# Designing a nanobody against a bacterial FHA domain-containing protein

Our target was an FHA domain-containing protein from bacteria; the sequence may be just one domain of it.

Target, numbered from 1 along the chain shown: MEIIAYVRSVNGVEIEVAAERWAHVVEAHDYMSGNLDMVLETVAEPDFVARGRRGELLAVRLFEKTNISRKHCVVVYREEEKRGFVITAFMTSRADKIRRRGIVWERKN

Starting nanobody, numbered the same way, straight through: QVQLQESGGGLVQAGGSLRLSCAVSGISVSTAIMYWYRQAPGKQRELVAIIIGRNTKYYADSAKGRFTISRDNTKNTVYLQMDNLKPEDTAVYYCNAGQRRKDYWGQGTQVTVSS

Everything reported here, structures and outcomes alike, was computed from predicted complexes judged at their binding interface, not measured in a laboratory.

## Gly98 to Asn

We begin in CDR3, with the substitution of Gly98 by Asn. This candidate was predicted to bind much more weakly than the current lead, which at this point was the starting design, so the lead did not change.

Gly98 had only slight contact with the target, near Ser33 at the end of a helix and Gly34 in the loop that follows. With Asn98, the prediction no longer settled on a placement we could trust, so its new contacts can't be read. Glycine has no side chain, and one plausible inference is that this spot had little room for the one asparagine brought.

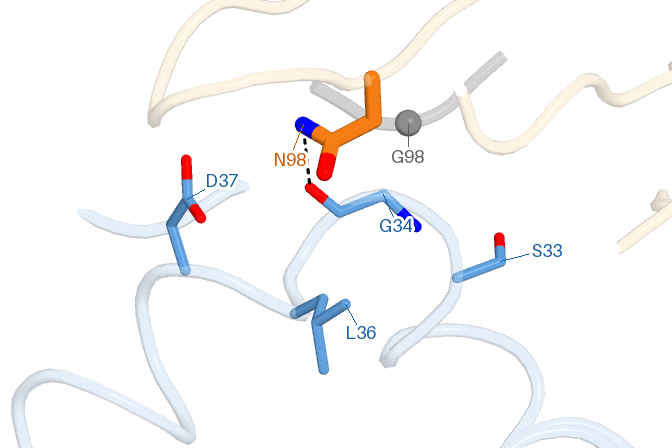
Close-up of Gly98 to Asn, with the old side chain in gray, the new one in orange and target residues Ser33, Gly34, Leu36 and Asp37 in blue. In every panel, a dashed line is a polar contact in that particular model; only those that persist from model to model count as bonds in the text.

## Gln99 to Asn

One residue along, Gln99 became Asn. The candidate was expected to be a weaker binder than the current lead, by a plain margin, and the starting design stayed in place.

Gln99 had been a marginal neighbor of the target, just reaching Gly34. The Asn99 model was too uncertain to show what replaced that contact. Asparagine keeps the same amide group on a shorter side chain, so the lost length may have mattered, but such a slight original contact doesn't really explain the drop.

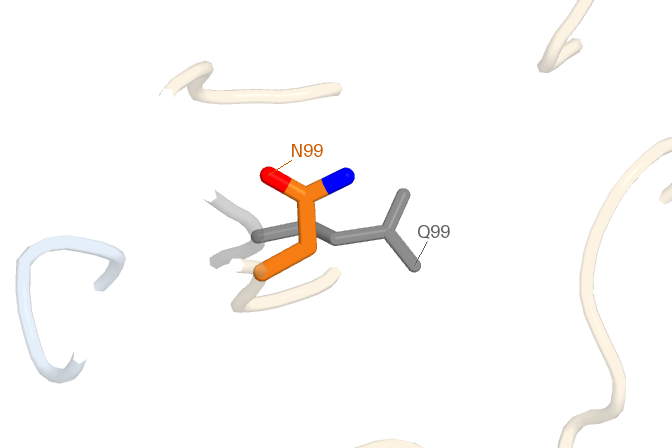
Close-up of Gln99 to Asn, where no target residue lies close enough to be drawn.

## Gly53 to Ile

Now over to CDR2, where Gly53 was replaced by Ile. This candidate scored level with the current lead in the predictions, and with no gain to carry forward, the lead remained the starting design.

Gly53 had brushed against the target's Glu2, in a loop near the start of the chain. Ile53 made no lasting contact of its own, and elsewhere the binder's Leu47 lost its packing against Val26. A greasy side chain has little to offer a charged glutamate, which may be why the added bulk bought nothing.

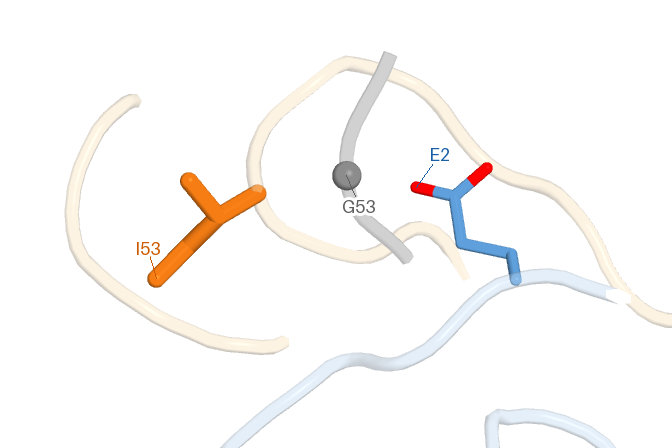
Close-up of Gly53 to Ile, with target residue Glu2 drawn.

## Ile52 to Met

Next door in CDR2, Ile52 became Met. Here the substitution was predicted to stabilize the complex, a plain improvement, and the Met52 design became the current lead.

What changed at the interface? Surprisingly little. Ile52 had packed against the target's Ile4, in a strand, and Ala19, in a helix, and Met52 packed against the same two residues. Leu47 again gave up its contact with Val26. Both side chains are nonpolar and suit these neighbors; methionine is the longer and more flexible, and may have filled the space better. That is an inference, since the list of contacts alone doesn't account for the gain.

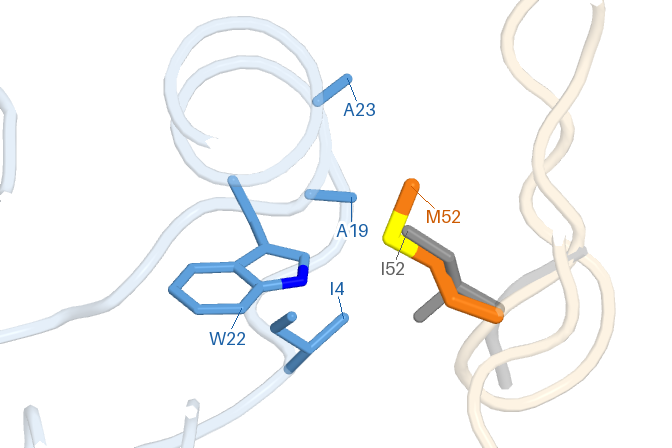
Close-up of Ile52 to Met, with target residues Ile4, Ala19, Trp22 and Ala23 drawn.

## Gln99 to Thr

Back to CDR3 and position 99, this time with Thr, built on the Met52 lead. The substitution was expected to hurt binding badly, and the Met52 design was kept.

This one is a puzzle. Thr99 still had slight contact with Gly34 and added a little with Asn35. The neighboring Arg100 even picked up new interactions: a backbone-to-backbone hydrogen bond with Gly34, packing against Asp37 and a salt bridge with Glu41. On paper that looks like a richer interface, yet the candidate scored far below the lead. The contacts don't explain it. They do remind us that a longer list of interactions need not mean a better predicted binder.

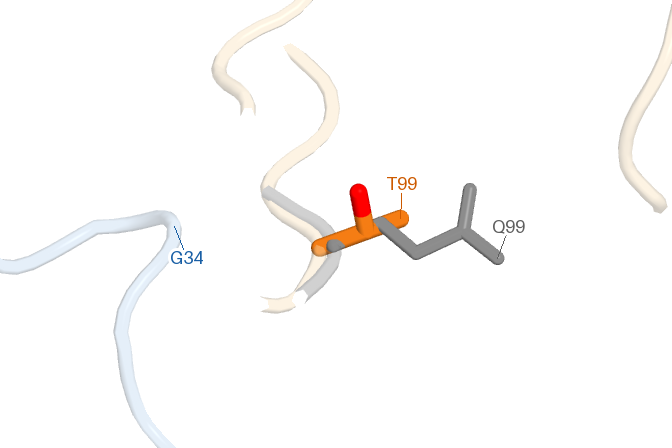
Close-up of Gln99 to Thr, with target residue Gly34 drawn.

## Ile50 to Arg

At position 50 in CDR2, Ile was exchanged for Arg. The candidate was predicted to bind far more weakly than the current lead, and Met52 carried on without it.

Ile50 had packed against Ala23, a small nonpolar residue on a target helix. With Arg50 the model gave no dependable arrangement of the two proteins, so we can't say where the new side chain went. The likely problem is chemical: a long, positively charged side chain is a poor replacement for a nonpolar one facing an alanine.

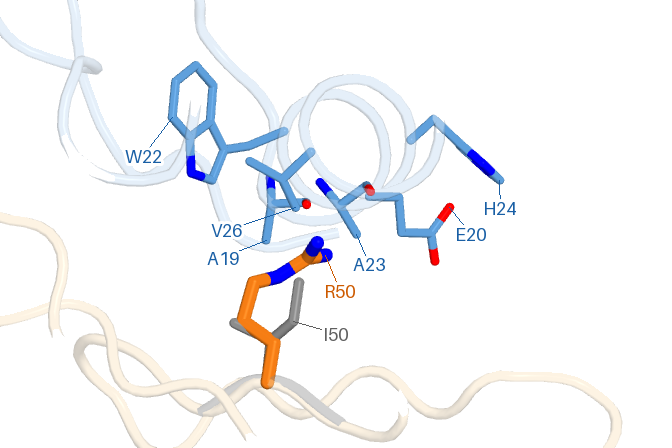
Close-up of Ile50 to Arg, the variant laid onto the earlier design's pose, with target residues Ala19, Glu20, Trp22, Ala23, His24 and Val26 drawn.

## Asp103 to Leu

Late in CDR3, Asp103 became Leu. The predictions put this candidate about even with the current lead, so the Met52 design stayed where it was.

Asp103 had touched Ser33, Gly34 and Asn67 only lightly, and Leu103 packed more fully against all three. Around it, contacts were traded. The side chain of Tyr35 moved its hydrogen bond from the backbone of Ser33 to that of Gly34, and Tyr37 gained packing on Ser33, but Arg101 lost its backbone-to-backbone hydrogen bond with Gly34. The gains and losses may simply have cancelled out.

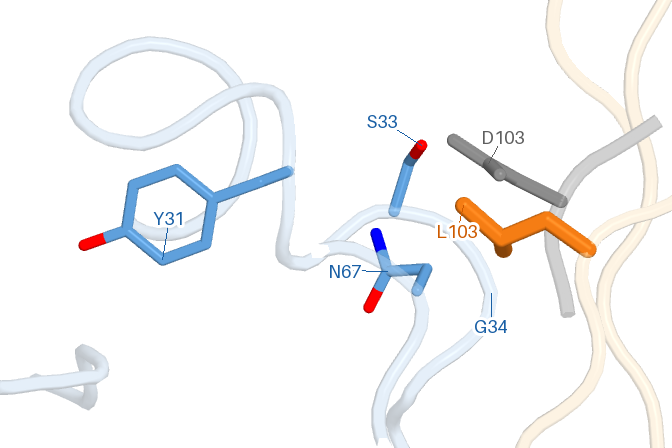
Close-up of Asp103 to Leu, with target residues Tyr31, Ser33, Gly34 and Asn67 drawn.

## Arg101 to Tyr

Two residues earlier sat Arg101, and here it was replaced by Tyr. That was predicted to destabilize the complex severely, and the lead was unchanged.

Arg101 had been a busy residue. It formed a salt bridge with Glu41, packed against Met38 and Phe63, and shared a backbone-to-backbone hydrogen bond with Gly34. Tyr101 kept none of these and packed against the target's Lys65 instead. Tyrosine carries no positive charge to pair with Glu41, and that loss probably accounts for part of the damage.

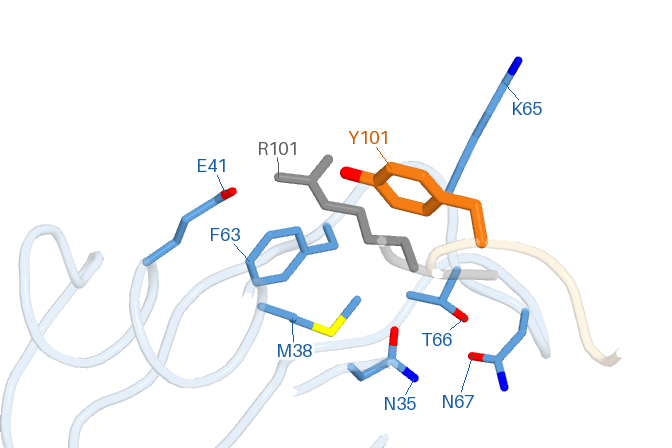
Close-up of Arg101 to Tyr, with target residues Asn35, Met38, Glu41, Phe63, Lys65, Thr66 and Asn67 drawn.

## Gly98 to Leu

We return to Gly98, now with Leu in its place. The candidate scored far below the current lead in the predictions, and the Met52 design held.

The glycine still had only its light contact with Ser33 and Gly34, and once more the altered binder could not be placed with confidence. Leucine is bulky and nonpolar where asparagine was polar, yet both fell a long way. Added size is the feature they share, which fits the idea of a tight spot.

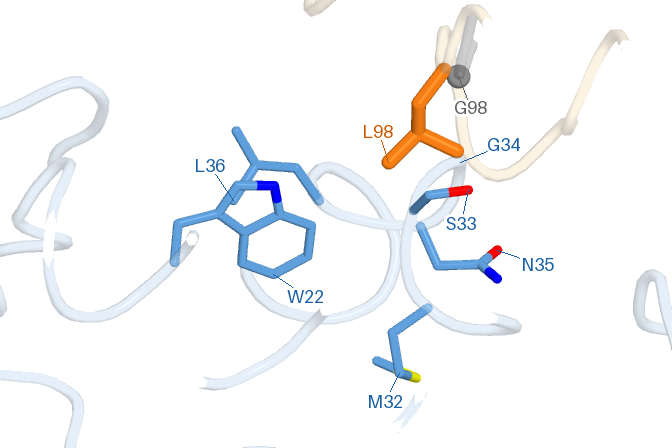
Close-up of Gly98 to Leu, the variant laid onto the earlier design's pose, with target residues Trp22, Met32, Ser33, Gly34, Asn35 and Leu36 drawn.

## Thr56 to Val

In CDR2, Thr56 was swapped for Val, a side chain of similar size without the hydroxyl. This candidate was expected to bind about as well as the current lead, no better and no worse, so nothing was carried forward.

Thr56 had made a hydrogen bond to Glu2 and packed against Ala19. Val56 packed against Glu2 but lost both of those interactions. Elsewhere, Ile33 no longer packed on Trp22, and the backbone of Arg54 lost its hydrogen bond to Glu2. That is a fair amount to give up for no predicted cost, which suggests that these contacts at the edge of Glu2 counted for little.

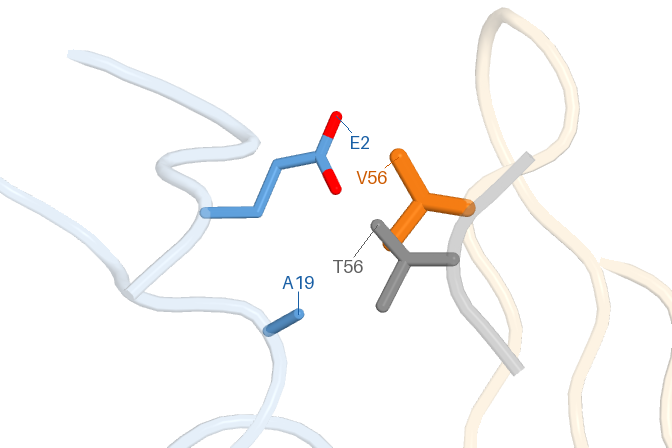
Close-up of Thr56 to Val, with target residues Glu2 and Ala19 drawn.

## Ile50 to Met

Position 50 came up again, this time with Met. The candidate was predicted to bind more tightly than the current lead, by a plain margin, and the new lead carried both Met50 and Met52.

Where Ile50 had packed against Ala23, Met50 packed against Ala19 and Trp22 on the same helix. Tyr37 gained packing on Val26 and a side-chain hydrogen bond to that residue's backbone. There were costs: Ile33 lost Trp22, Met52 lost Ala19, the backbone of Arg54 lost its hydrogen bond to Glu2, and the binder's Glu46 now sat near Glu27, a like charge. Methionine stays nonpolar, as arginine did not, and its reach to the large Trp22 may have outweighed those losses.

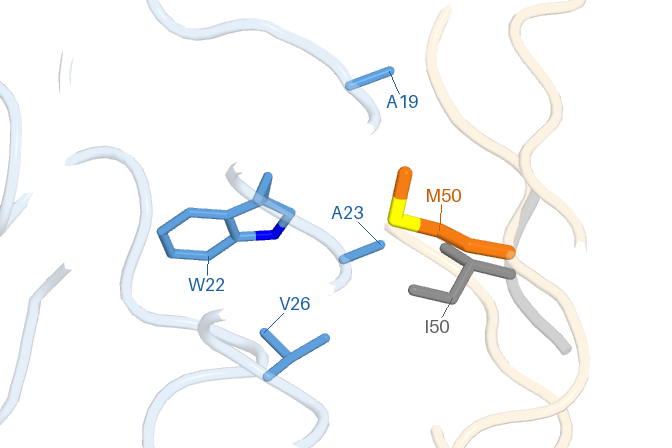
Close-up of Ile50 to Met, with target residues Ala19, Trp22, Ala23 and Val26 drawn.

## Gln99 to Ser

On this double-methionine lead, Gln99 was changed to Ser. The candidate was expected to be a much weaker binder, and the lead stood.

Gln99 still made only its faint contact with Gly34, and the Ser99 complex was not predicted reliably enough to compare. Asparagine, threonine and serine are all shorter than glutamine, and all three were predicted to hurt. Length is therefore a reasonable suspect, though the contacts never showed what the glutamine was doing.

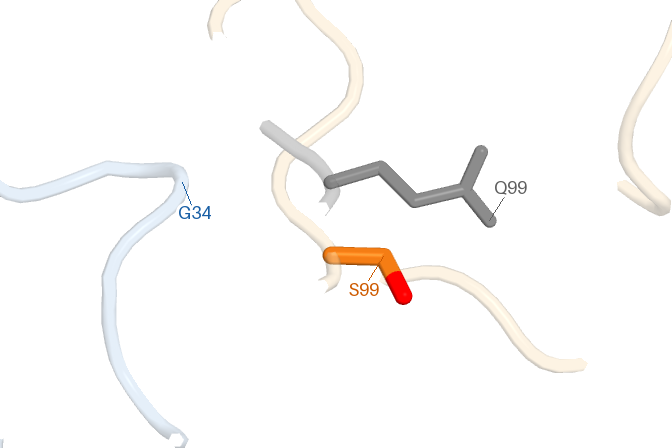
Close-up of Gln99 to Ser, with target residue Gly34 drawn.

## Asp103 to Arg

Asp103 was then replaced by Arg, turning a negative charge into a positive one. The predictions placed this candidate far below the current lead, which was retained.

In this lead, Asp103 made a hydrogen bond to Asn67, a loop residue of the target. The model with Arg103 reached no trustworthy pose, so the fate of that bond is unknown. Leucine had been tolerated here, so losing the aspartate was not enough to cause such a fall; arginine's greater length or its charge may have been the trouble.

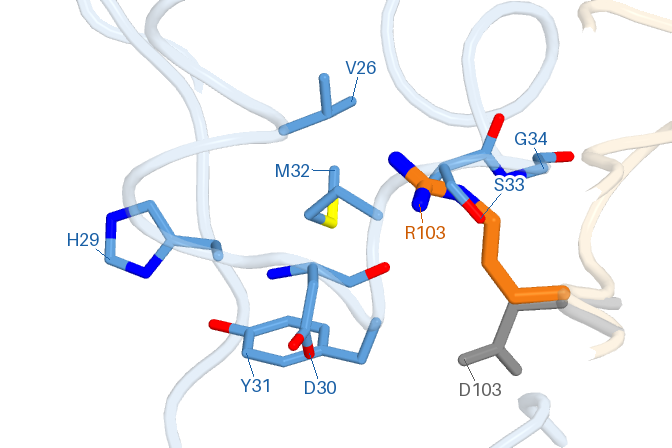
Close-up of Asp103 to Arg, the variant laid onto the earlier design's pose, with target residues Val26, His29, Asp30, Tyr31, Met32, Ser33 and Gly34 drawn.

## Asn96 to Ala

At the start of CDR3, Asn96 was cut back to Ala. This was predicted to weaken binding, plainly though not drastically, and the lead was kept.

Asn96 had made a hydrogen bond to the target's Ser33. Ala96 can't make one through its side chain, and it found no stable contact to replace it. Met50 gained packing on Ala23, while Tyr37 lost its packing on Val26. The missing polar partner for Ser33 is the likeliest reason for the drop.

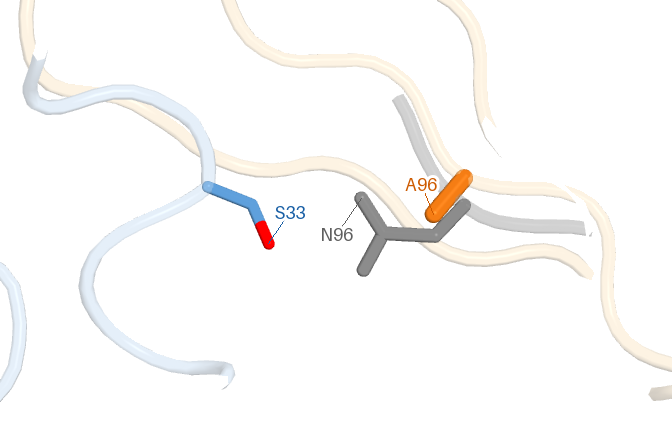
Close-up of Asn96 to Ala, with target residue Ser33 drawn.

## Gly98 to Ser

Position 98 again, with serine, about as small a side chain as one can add. Even so, the candidate was predicted to bind far more weakly than the current lead, and the double-methionine design remained.

Ser98 kept a light touch on Gly34 only, and the whole binder shifted on the target. Met50 gained Val26, Met52 regained Ala19, and the backbone of Arg54 regained its hydrogen bond to Glu2. In exchange, Tyr37 lost its hydrogen bond to the backbone of Val26 and its packing on Val26 and Asp30. Small, large, polar or greasy, every side chain tried here was expected to do serious harm, which supports the inference that glycine was needed.

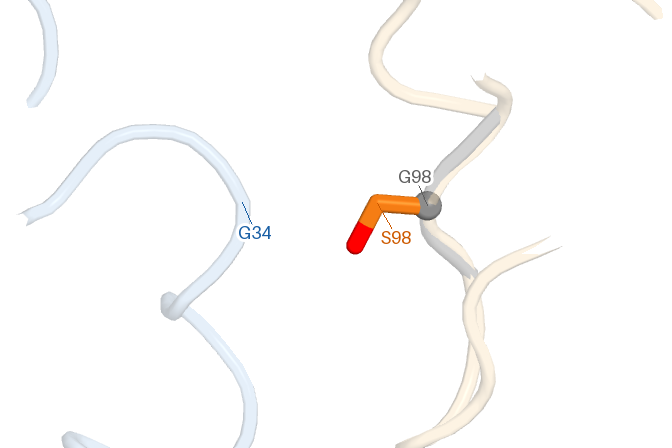
Close-up of Gly98 to Ser, the old binder laid onto the new pose, with target residue Gly34 drawn.

## Tyr58 to Phe

In CDR2, Tyr58 became Phe, which removes a single hydroxyl. The candidate was nonetheless expected to be a much weaker binder, and the lead did not move.

Tyr58 had packed against Glu20 and Ala23 on the target helix, and Phe58 packed against the same pair. The aromatic ring was preserved, so the missing polar group is the natural suspect. Still, the contacts show no lost interaction that would explain so large a fall.

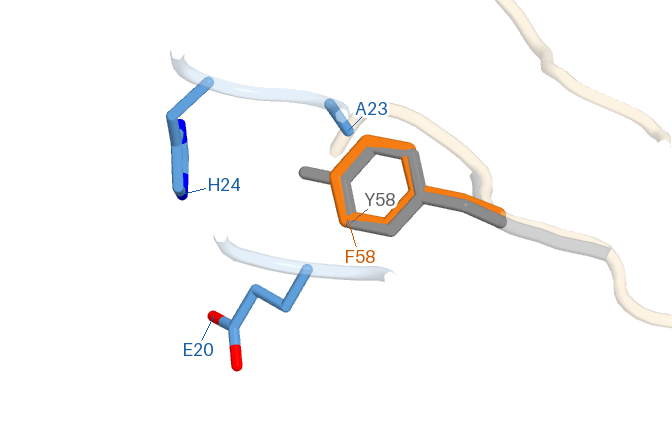
Close-up of Tyr58 to Phe, with target residues Glu20, Ala23 and His24 drawn.

## Asp103 to Asn

Position 103 returned with Asn, close to aspartate in size but uncharged. This substitution was expected to help, a plain step up, and Asn103 joined Met50 and Met52 in the current lead.

The hydrogen bond to Asn67 was kept, and the Asn103 side chain added another to the backbone of Asp30, on a target helix. Removing a negative charge close to the acidic Asp30 may have helped. Arginine removed it too, but brought a much larger side chain.

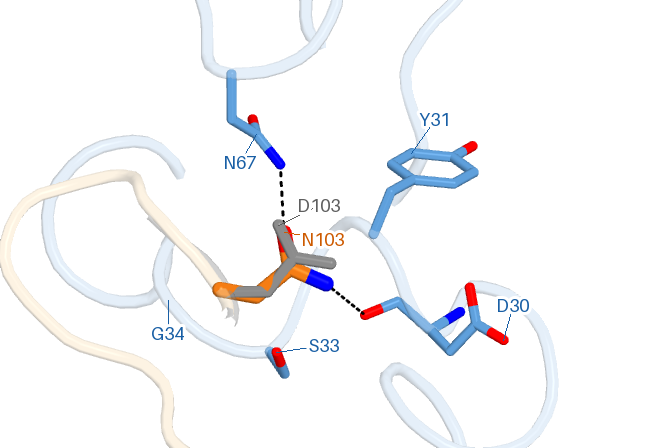
Close-up of Asp103 to Asn, with target residues Asp30, Tyr31, Ser33, Gly34 and Asn67 drawn.

## Arg101 to Pro

On that triple-substituted lead, Arg101 was replaced by Pro. The complex was predicted to be heavily destabilized, and the lead was left as it stood.

Arg101 was still holding its salt bridge with Glu41, its packing on Met38 and Phe63, and its backbone-to-backbone hydrogen bond with Gly34. The proline version yielded no pose firm enough to interpret. Like tyrosine, proline offers no positive charge for Glu41, a plausible common cause.

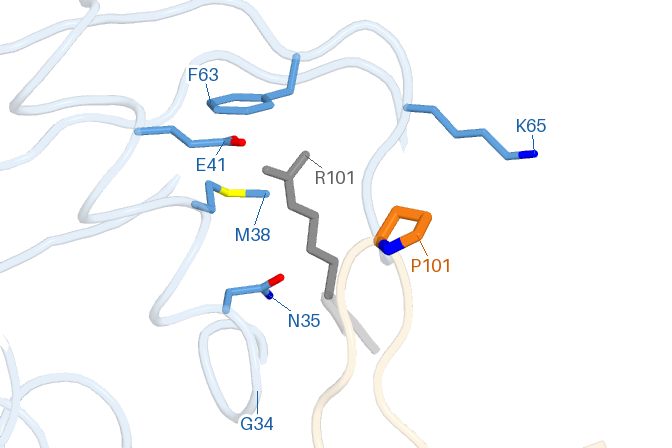
Close-up of Arg101 to Pro, with target residues Gly34, Asn35, Met38, Glu41, Phe63 and Lys65 drawn.

## The best design

The overall best was the lead carrying Ile50 to Met, Ile52 to Met and Asp103 to Asn. It was predicted to bind far more tightly than the starting design, with a confidently modelled interface.

Best design: QVQLQESGGGLVQAGGSLRLSCAVSGISVSTAIMYWYRQAPGKQRELVAMIMGRNTKYYADSAKGRFTISRDNTKNTVYLQMDNLKPEDTAVYYCNAGQRRKNYWGQGTQVTVSS

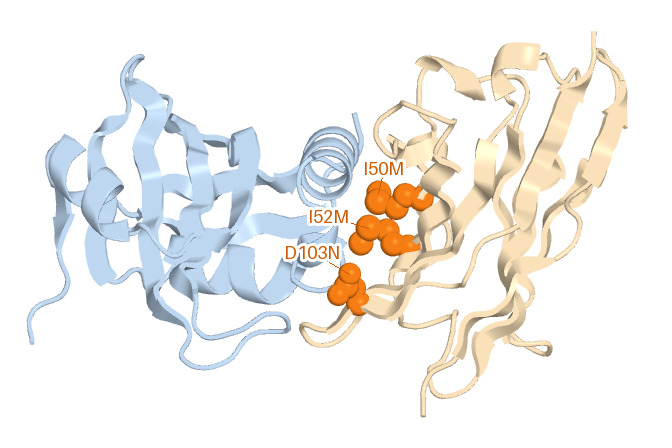
The whole final complex, with the target in pale blue, the binder in pale orange and the side chains that differ from the start as orange spheres.

## What this target wants from a binder

The predictions favor a nonpolar, flexible CDR2 against the helix around Ala19, Trp22 and Ala23. Methionine was preferred to isoleucine at positions 50 and 52, and arginine at 50 was strongly disfavored. Tyr58 is best left alone, even though its contacts don't say why phenylalanine fell short. Near Glu2 there was more freedom: changes at 53 and 56 made no predicted difference.

In CDR3, keep Arg101, whose positive charge faces Glu41; neither replacement came close. Keep Asn96 as a polar partner for Ser33. Position 103 favors a small, neutral, polar side chain that can bond to Asn67 and the backbone of Asp30; leucine was neutral in effect, and arginine is one to avoid. Leave Gly98 without a side chain, and keep Gln99 rather than a shorter residue, accepting that its role is unexplained.

Finally, Tyr35, Tyr37, Arg45 and Leu47 also met the target in the best model, with Arg45 forming a salt bridge to Asp30. None of them was varied, so their importance is a reasonable expectation, not something these comparisons tested.